The target is pyridoxal phosphate homeostasis protein.

Target sequence: MSAGSGQVASALKCVLEKAAAAAQRSGKDNKPRVVAVSKTKPVEAIREAYEAGQRHFGENYVQEITDKAPELPDEIAWHFIGHLQSNKAKALLDKVPNLGLVETVDTEKLANKLNNAVEQLGRPPLAVFVQVNTSGEDTKYGVEPSDCTKLAQHIKDSCGHLRFAGLMTIGQPDYSSKPENFECLERCRQEVCEKLKLQPSDIELSMGMSQDYEQAIEMGSTNVRVGSTIFGARDYAKWTERPRDKEQEPADSDSS

Starting minibinder sequence: EESEEERRERRRRRRRRKRVYRRVFEEWLNDEEWRRSYADGNSFKAQQRWRRRMEELEEEEERQ

Co-folded model of the target and the binder:
């Protein structure tokens, strides 16, 4: 019997139970979704989670998701949760027809590229989250809170093939999160909804990861991204190379 | 190799697909229940409805 048989399913069940309990403790009607973060994991681990009932999976890298998705069921709702370069938007959408959500939109340029690609490919409208830098520090990714509404407005007014569905944060640059990060995203949602005449119940908050998803849910998260708690620390060797190392040197092996 | 007739058929299919896409998009714009089903994060069923509608209309226009 393989070492992965049943372990992923059991960990997933535990995460789902804890997420449900956190939602109940919060007293909020936020009904959180658990996204199983599958970056660096083999198809077999993803399939085990799928067979246990999981339908939402998150991936960080275009090449990895485009290599893995064709080997997995069409019923998976993929989330792209990594940084997406604008010039890769069309290839991602073309090669992953069941990509349901891009959580990391932080520029008008990327939003426009996604919108045009959806139309050109004849795809159904794509849900997107605006990524917000809630850290109070300069970072590479995420709009400043003060620019969040402007980007959301741009998507709503100019990107008819996208659906502005929510906001997302990774917390601090080192992926640790504090209550202040979650509060900041909530305030951004309030401002967006007031300015754009939207209902807060229609706008998701994607916040909370393996170390803090219960607290994030208690503070109103509707979408948590849990990886190692579900799949363990072991990574598939092909996907564990640092992106810089792969870009600088030719790969000597392939996963396919 | 692709013949001249095959190239003409491919262009006809491409034009038909573009017309059908516009029709489906307009149907979606005018169907609040369908748009609300996407509130569940682009659920599989909402996407399947889109694909089925594209196929239905492509077949309909091909027959005419």
């Amino acid at each position: 019997m393989s070492a992965g048989s049943g372990q992923v399913a059991s960990a997933l069940k535990c995460v789902l139970e804890k997420a449900a309990a956190a939602a109940q403790r919060s007293g909020k009607d936020n009904k959180p979704r658990v996204v199983a973060v599958s970056k660096t994991k083999p198809v077999e681990a993803i399939r085990e989670a799928y067979e246990a009932g999981q339908r939402h999976f998150g991936e960080n890298y275009v090449q990895e998701i485009t290599d893995k998705a064709p080997e997995l069921p069409d019923e998976i709702a993929w989330h792209f949760i990594g940084h997406l370069q604008s010039n890769k938007a069309k290839a991602l959408l073309d090669k992953v027809p069941n990509l349901g959500l891009v959580e990391t939109v932080d520029t008008e340029k990327l939003a426009n590229k996604l919108n045009n690609a959806v139309e050109q490919l004849g795809r159904p409208p794509l849900a997107v989250f605006v990524q917000v830098n809630t850290s109070g520090e300069d970072t590479k990714y995420g709009v400043e809170p003060s620019d969040c509404t402007k980007l959301a407005q741009h998507i709503k007014d100019s990107c008819g093939h996208l659906r502005f569905a929510g906001l997302m944060t990774i917390g601090q640059p080192d992926y640790s999160s504090k209550p202040e990060n979650f509060e900041c995203l909530e305030r951004c949602r309030q401002e967006v909804c007031e300015k754009l005449k939207l209902q807060p119940s229609d706008i998701e908050l994607s916040m909370g990861m393996s170390q803090d998803y219960e607290q994030a849910i208690e503070m109103g998260s509707t979408n948590v991204r849990v990886g190692s708690t579900i799949f363990g620390a072991r990574d598939y060797a092909k996907w564990t190379e640092r992106p810089r190392d792969k870009e600088q040197e030719p790969a000597d092996s392939d996963s396919s | 190799e692709e013949s001249e007739e095959e190239r003409r058929e491919r262009r006809r299919r491409r034009r038909r697909r573009k017309r059908v896409y516009r029709r489906v998009f307009e149907e979606w714009l005018n169907d609040e229940e369908w748009r609300r089903s996407y509130a569940d994060g682009n659920s599989f069923k909402a996407q399947q409805r889109w694909r089925r509608r594209m196929e239905e209309l492509e077949e309909e226009e091909e027959r005419q």

The structures and effects on binding described here are computed predictions, plausible but never measured.

The first variant, Ala39Gln, leaves computed binding about where it was. In the binder's second helix, Ala39 only grazes the target's Arg163. Glutamine also reaches the target's Arg33 and Asp202, but all of these contacts are glancing, and the starting design remains the parent.

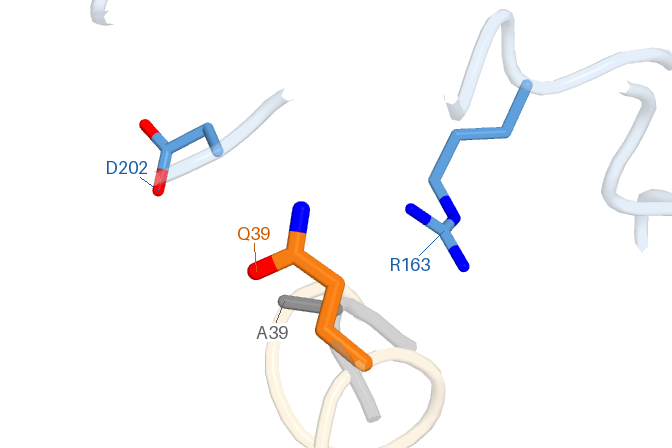
Ala39Gln beside the target's Arg163 and Asp202, with the old side chain in gray, the new one in orange and target residues in blue. Each close-up shows one of several predicted models, with close polar atoms joined by dashes; the text goes by what most predictions agree on, which may be fewer bonds.

Trp50Gln, in the third helix, is predicted to bind worse. The tryptophan lies against the target's Arg123, Pro124 and Pro125 and forms a hydrogen bond to the backbone of Gly122. With glutamine, the binder cannot be placed reliably on the target. An amide can still donate a hydrogen bond, so the likelier loss is the broad ring face that suits the nonpolar prolines. The mutation is dropped.

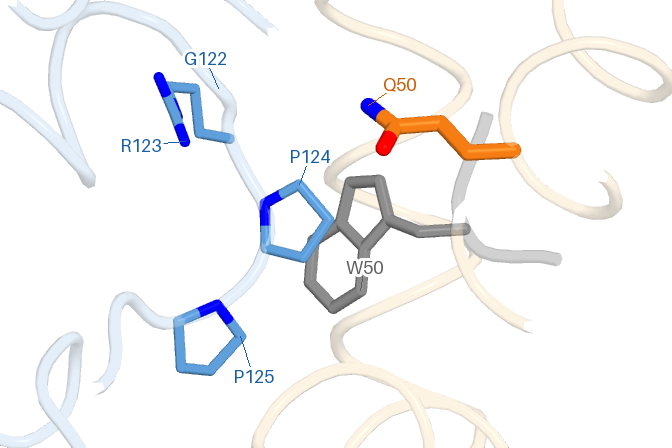
Trp50Gln with the target's Gly122, Arg123, Pro124 and Pro125.

Phe44Tyr makes no appreciable difference to computed binding. Either ring, early in the third helix, rests against the target's Asp74 and Glu75, and the added hydroxyl finds no hydrogen bond partner there. The parent keeps its phenylalanine.

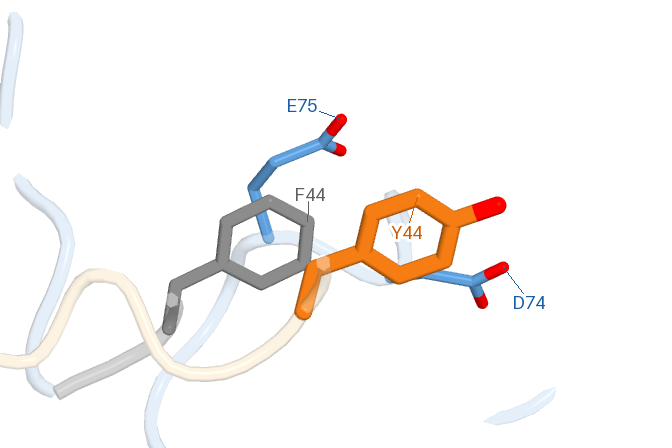
Phe44Tyr next to the target's Asp74 and Glu75.

With Asn42Gln, predicted binding holds level. Asn42, in the loop before the third helix, touches the target's Gly100 and hydrogen-bonds to its backbone. Glutamine, longer by a methylene, makes no lasting contact, which suggests that the original bond contributes little. The parent is unchanged.

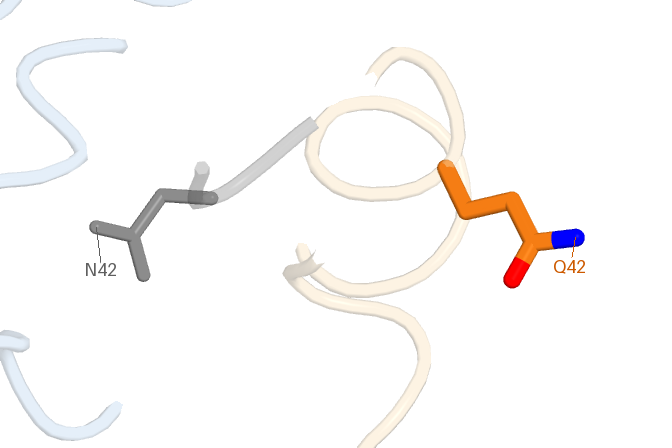
Asn42Gln, with the old binder laid onto the new pose and no target residue near enough to be drawn.

Computed binding goes down with Tyr21Glu + Trp28Thr + Asn42Met. In the parent's first helix, Tyr21 meets the target's Glu119, Gly122 and His161, with a hydrogen bond to the histidine, while Trp28 covers the target's Pro125. The variant gives up both rings, along with the amide of Asn42, and has no dependable docked position. Lost aromatic surface and a negative charge near the target's Glu119 are plausible causes, but the three mutations cannot be judged separately. None is kept.

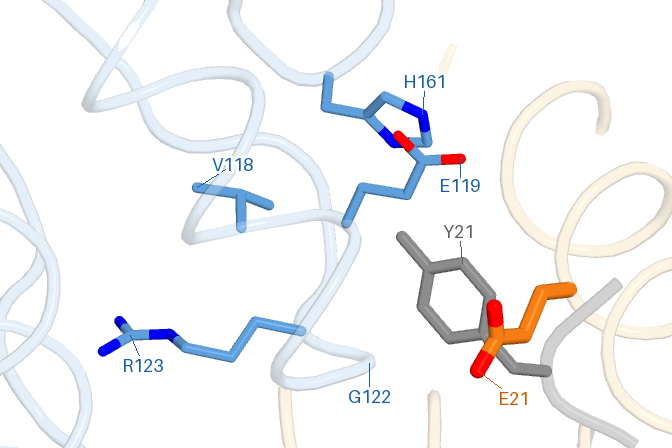
Tyr21Glu among the target's Val118, Glu119, Gly122, Arg123 and His161.

Arg17His + Asn30Ala + Phe44Tyr is predicted to bind better and becomes the parent. In the first helix, Arg17 brushes the target's Leu121 and Gly122, and histidine extends this light contact to Glu119 and Gln120. Binder position 30 has no persistent partner before or after, and Tyr44 keeps the same target neighbours, Asp74 and Glu75. Since Phe44Tyr alone is neutral, the gain presumably involves the other mutations or the combination, though the contacts offer no clear explanation.

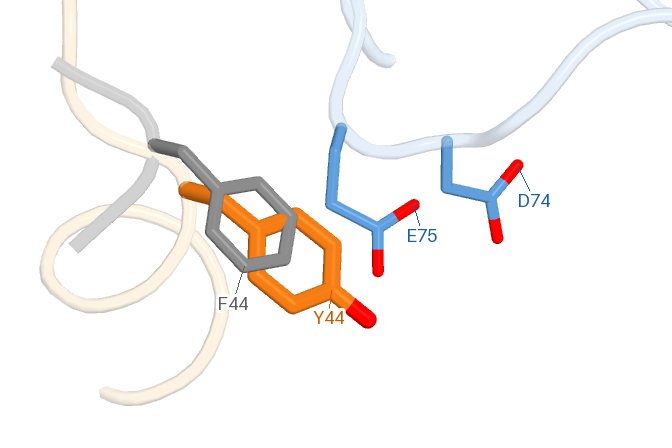
Phe44Tyr, one of the three mutations, with the target's Asp74 and Glu75.

With Trp50Phe, computed binding goes up. Phenylalanine cannot make the hydrogen bond to the target's Gly122, but it sits against Gly122, Arg123 and Pro124. Set beside the glutamine variant, this suggests that an aromatic face matters more here than a hydrogen bond donor.

Changes nearby may also contribute. The binder's Trp28 now reaches the target's Pro124, and the binder's Tyr38 trades a hydrogen bond with the target's Arg163 for one with the Pro125 backbone. The binder's Tyr44 leaves the target's Glu75 and hydrogen-bonds to Asp74. Phe50 is carried forward.

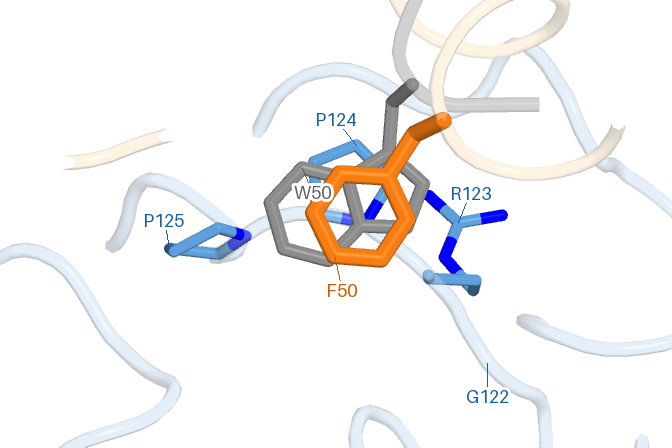
Trp50Phe alongside the target segment from Gly122 to Pro125.

Tyr21Gln is predicted to bind far worse. In this parent, the tyrosine fits against the target's Glu119, Gly122 and His161 and hydrogen-bonds to the backbone of Arg123. With glutamine, no well-defined complex emerges. A flexible amide probably cannot replace a rigid ring that both fills the site and holds a polar group toward the backbone. Tyr21 stays.

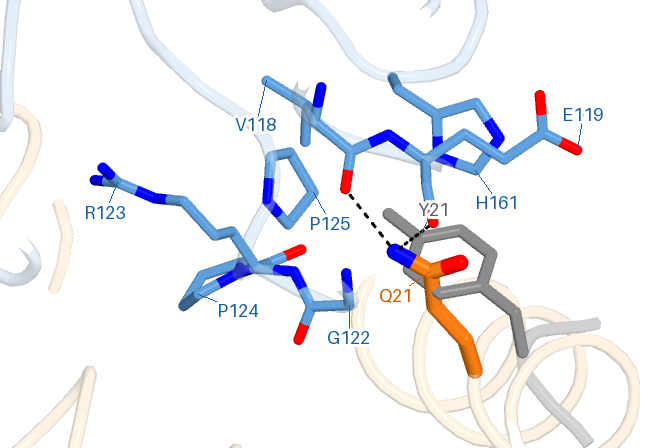
Tyr21Gln with nearby target residues, including Glu119, Gly122, Arg123 and His161.

Gln47Tyr raises computed binding. Gln47, in the third helix, hydrogen-bonds to the backbone of the target's Pro97 and touches Pro124. Tyrosine gives up that bond and lies against Pro97, Arg123 and Pro124, whose rings and methylene groups plausibly suit an aromatic partner. Meanwhile the binder's Tyr44 gains contact with the target's Pro97 and loses its bond to Asp74, and the binder's Arg51 gains a hydrogen bond to the target's Leu121 backbone. This variant is the new parent.

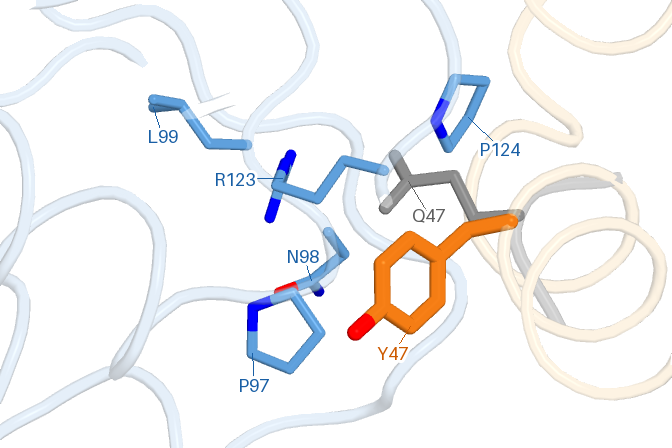
Gln47Tyr with the target's Pro97, Asn98, Leu99, Arg123 and Pro124.

Tyr44Asn lowers computed binding and is set aside. The tyrosine by now spans the target's Asp74, Pro97 and Asn98, whereas asparagine retains only Asp74 and seems too short to cover the patch. Farther away, a salt bridge between the binder's Arg14 and the target's Glu119 also disappears.

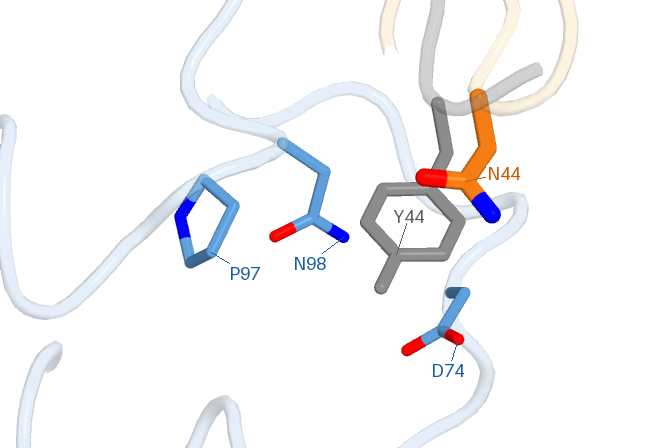
Tyr44Asn facing the target's Asp74, Pro97 and Asn98.

The Arg14Tyr variant is predicted to bind worse. From the first helix, Arg14 pairs its positive charge with the target's Glu119. The uncharged tyrosine cannot form that salt bridge and finds no stable contact in its place, so charge pairing appears to be what this position supplies. The parent retains arginine.

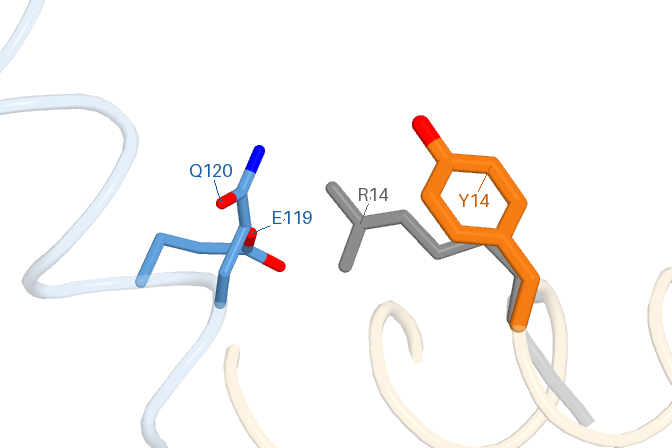
Arg14Tyr near the target's Glu119 and Gln120.

Computed binding goes up with Phe25Lys, further along the first helix. Phenylalanine contacts only the target's Pro125. Lysine keeps that contact, lies along His161, and hydrogen-bonds to both His161 and the backbone of Gly160. Its methylene chain apparently offers enough nonpolar surface while its amino group reaches polar partners that a phenyl ring cannot use. The binder's Tyr38 also gains a hydrogen bond to the target's Leu99 backbone, and Lys25 joins the parent.

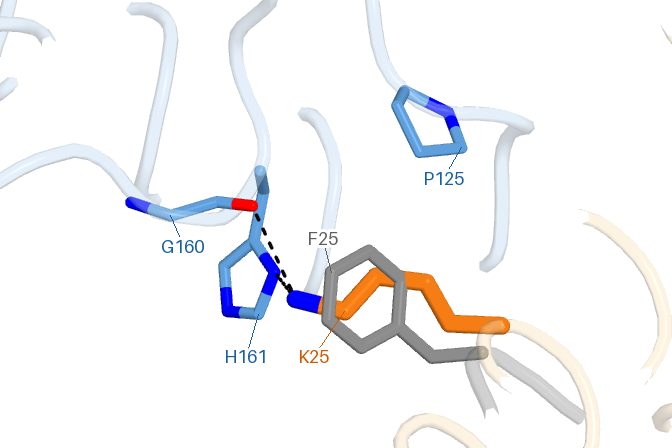
Phe25Lys with the target's Pro125, Gly160 and His161.

Glu2Leu + Ser43Val is predicted to bind better, and both mutations are kept. Position 2, near the binder's amino terminus, does not engage the target with either side chain. In the third helix, Ser43 only skims the target's Ala77 and Asn98, while valine settles against both and against Gly100, although the binder's Tyr38 loses its contacts with the target's Leu99 and Pro124. A closer fit by the branched, nonpolar valine is a plausible explanation, but neither mutation is tested alone.

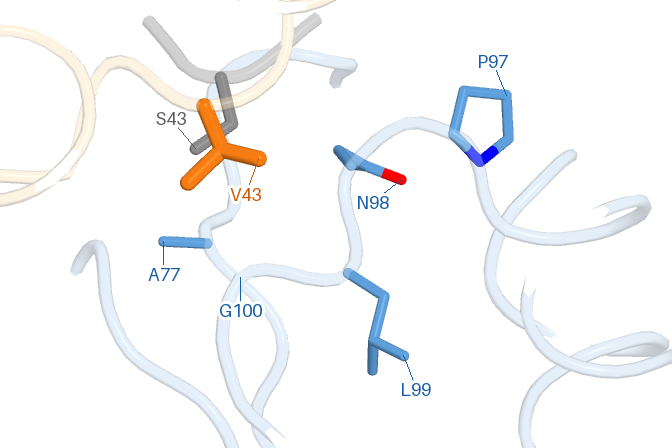
Ser43Val beside the target's Ala77 and the stretch from Pro97 to Gly100.

Arg51Ser leaves predicted binding essentially unchanged. The arginine, in the third helix, hydrogen-bonds to the backbone of the target's Leu121 and Gly122, and serine makes no sustained contact. These bonds may barely repay the cost of displacing water and ordering a long side chain. The parent stays as it is.

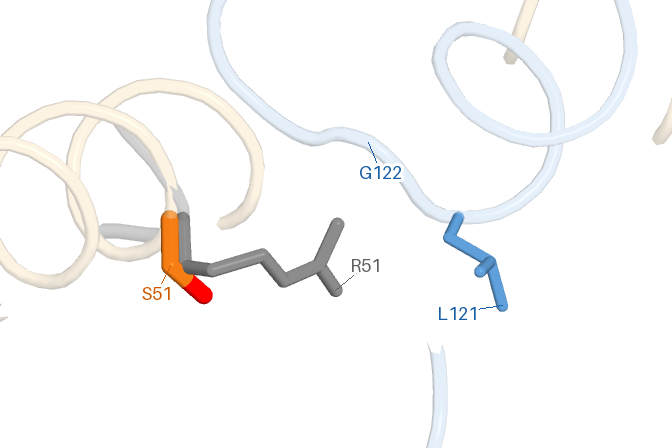
Arg51Ser with the target's Leu121 and Gly122.

Tyr21His is predicted to bind about as well as the parent. Histidine reproduces the tyrosine's contacts with the target's Glu119, Gly122 and His161, as well as the hydrogen bond to the Arg123 backbone, and the binder's Lys18 gains contact with Glu119. The contrast with glutamine supports the idea that this site needs a flat ring bearing a polar group. With no clear gain, tyrosine is retained.

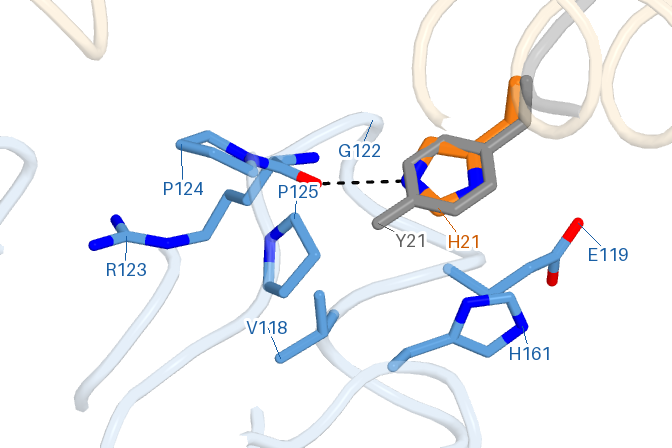
Tyr21His amid target residues that include Glu119, Gly122, Arg123 and His161.

With Trp28Ser, computed binding goes down. The tryptophan covers the target's Pro124 and Pro125, and the small, polar serine loses touch with both. The binder's Trp34 and Tyr47 pick up contact with Pro124, and its Tyr38 bonds to the Pro125 backbone, while its Met54 parts from the target's Gly122. These adjustments seemingly fail to make up for the missing indole, and the mutation is not adopted.

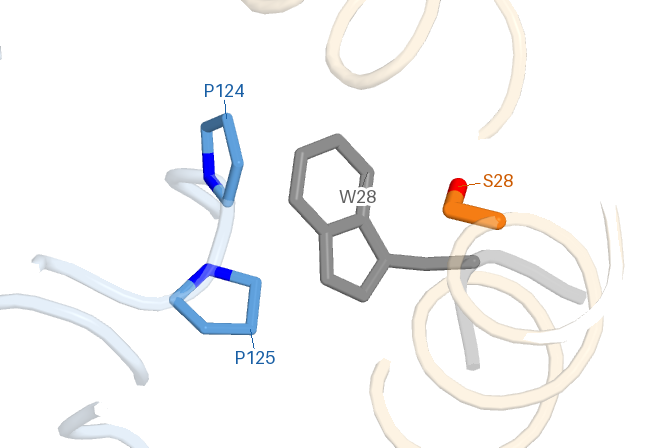
Trp28Ser opposite the target's Pro124 and Pro125.

The best design overall carries Glu2Leu + Arg17His + Phe25Lys + Asn30Ala + Ser43Val + Phe44Tyr + Gln47Tyr + Trp50Phe. It is predicted to bind far better than the starting design, through a confidently modelled interface.

Final sequence: ELSEEERRERRRRRRRHKRVYRRVKEEWLADEEWRRSYADGNVYKAYQRFRRRMEELEEEEERQ

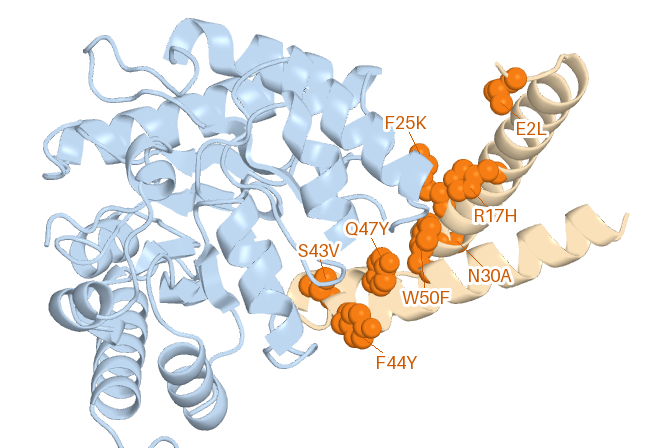
The final complex, with the target in pale blue, the binder in pale orange and the side chains that differ from the start as orange spheres.

The predictions favor a binder whose first and third helices surround the target's Gly122 to Pro125 loop with aromatic side chains. Binder position 21 calls for a ring that can hydrogen-bond, either tyrosine or histidine. Tryptophan at 28 and phenylalanine at 50 cover the paired prolines, and tyrosines at 44 and 47 extend the aromatic surface to the target's Pro97. Valine at 43 fits beside the target's Ala77 and Gly100, and histidine at 17 ends up bonded to the backbone of the target's Glu119 and Gln120, though the separate worth of each is unknown.

Basic side chains are favored where they have suitable partners: arginine at binder position 14 for the target's Glu119, and lysine at 25 for its Gly160 and His161. The hydrogen bonds from binder positions 42 and 51, by contrast, appear dispensable. The changes to avoid, as far as predicted binding goes, are removing the charge at 14 and replacing the rings at 28, 44, 50 and above all 21 with small or flexible polar side chains.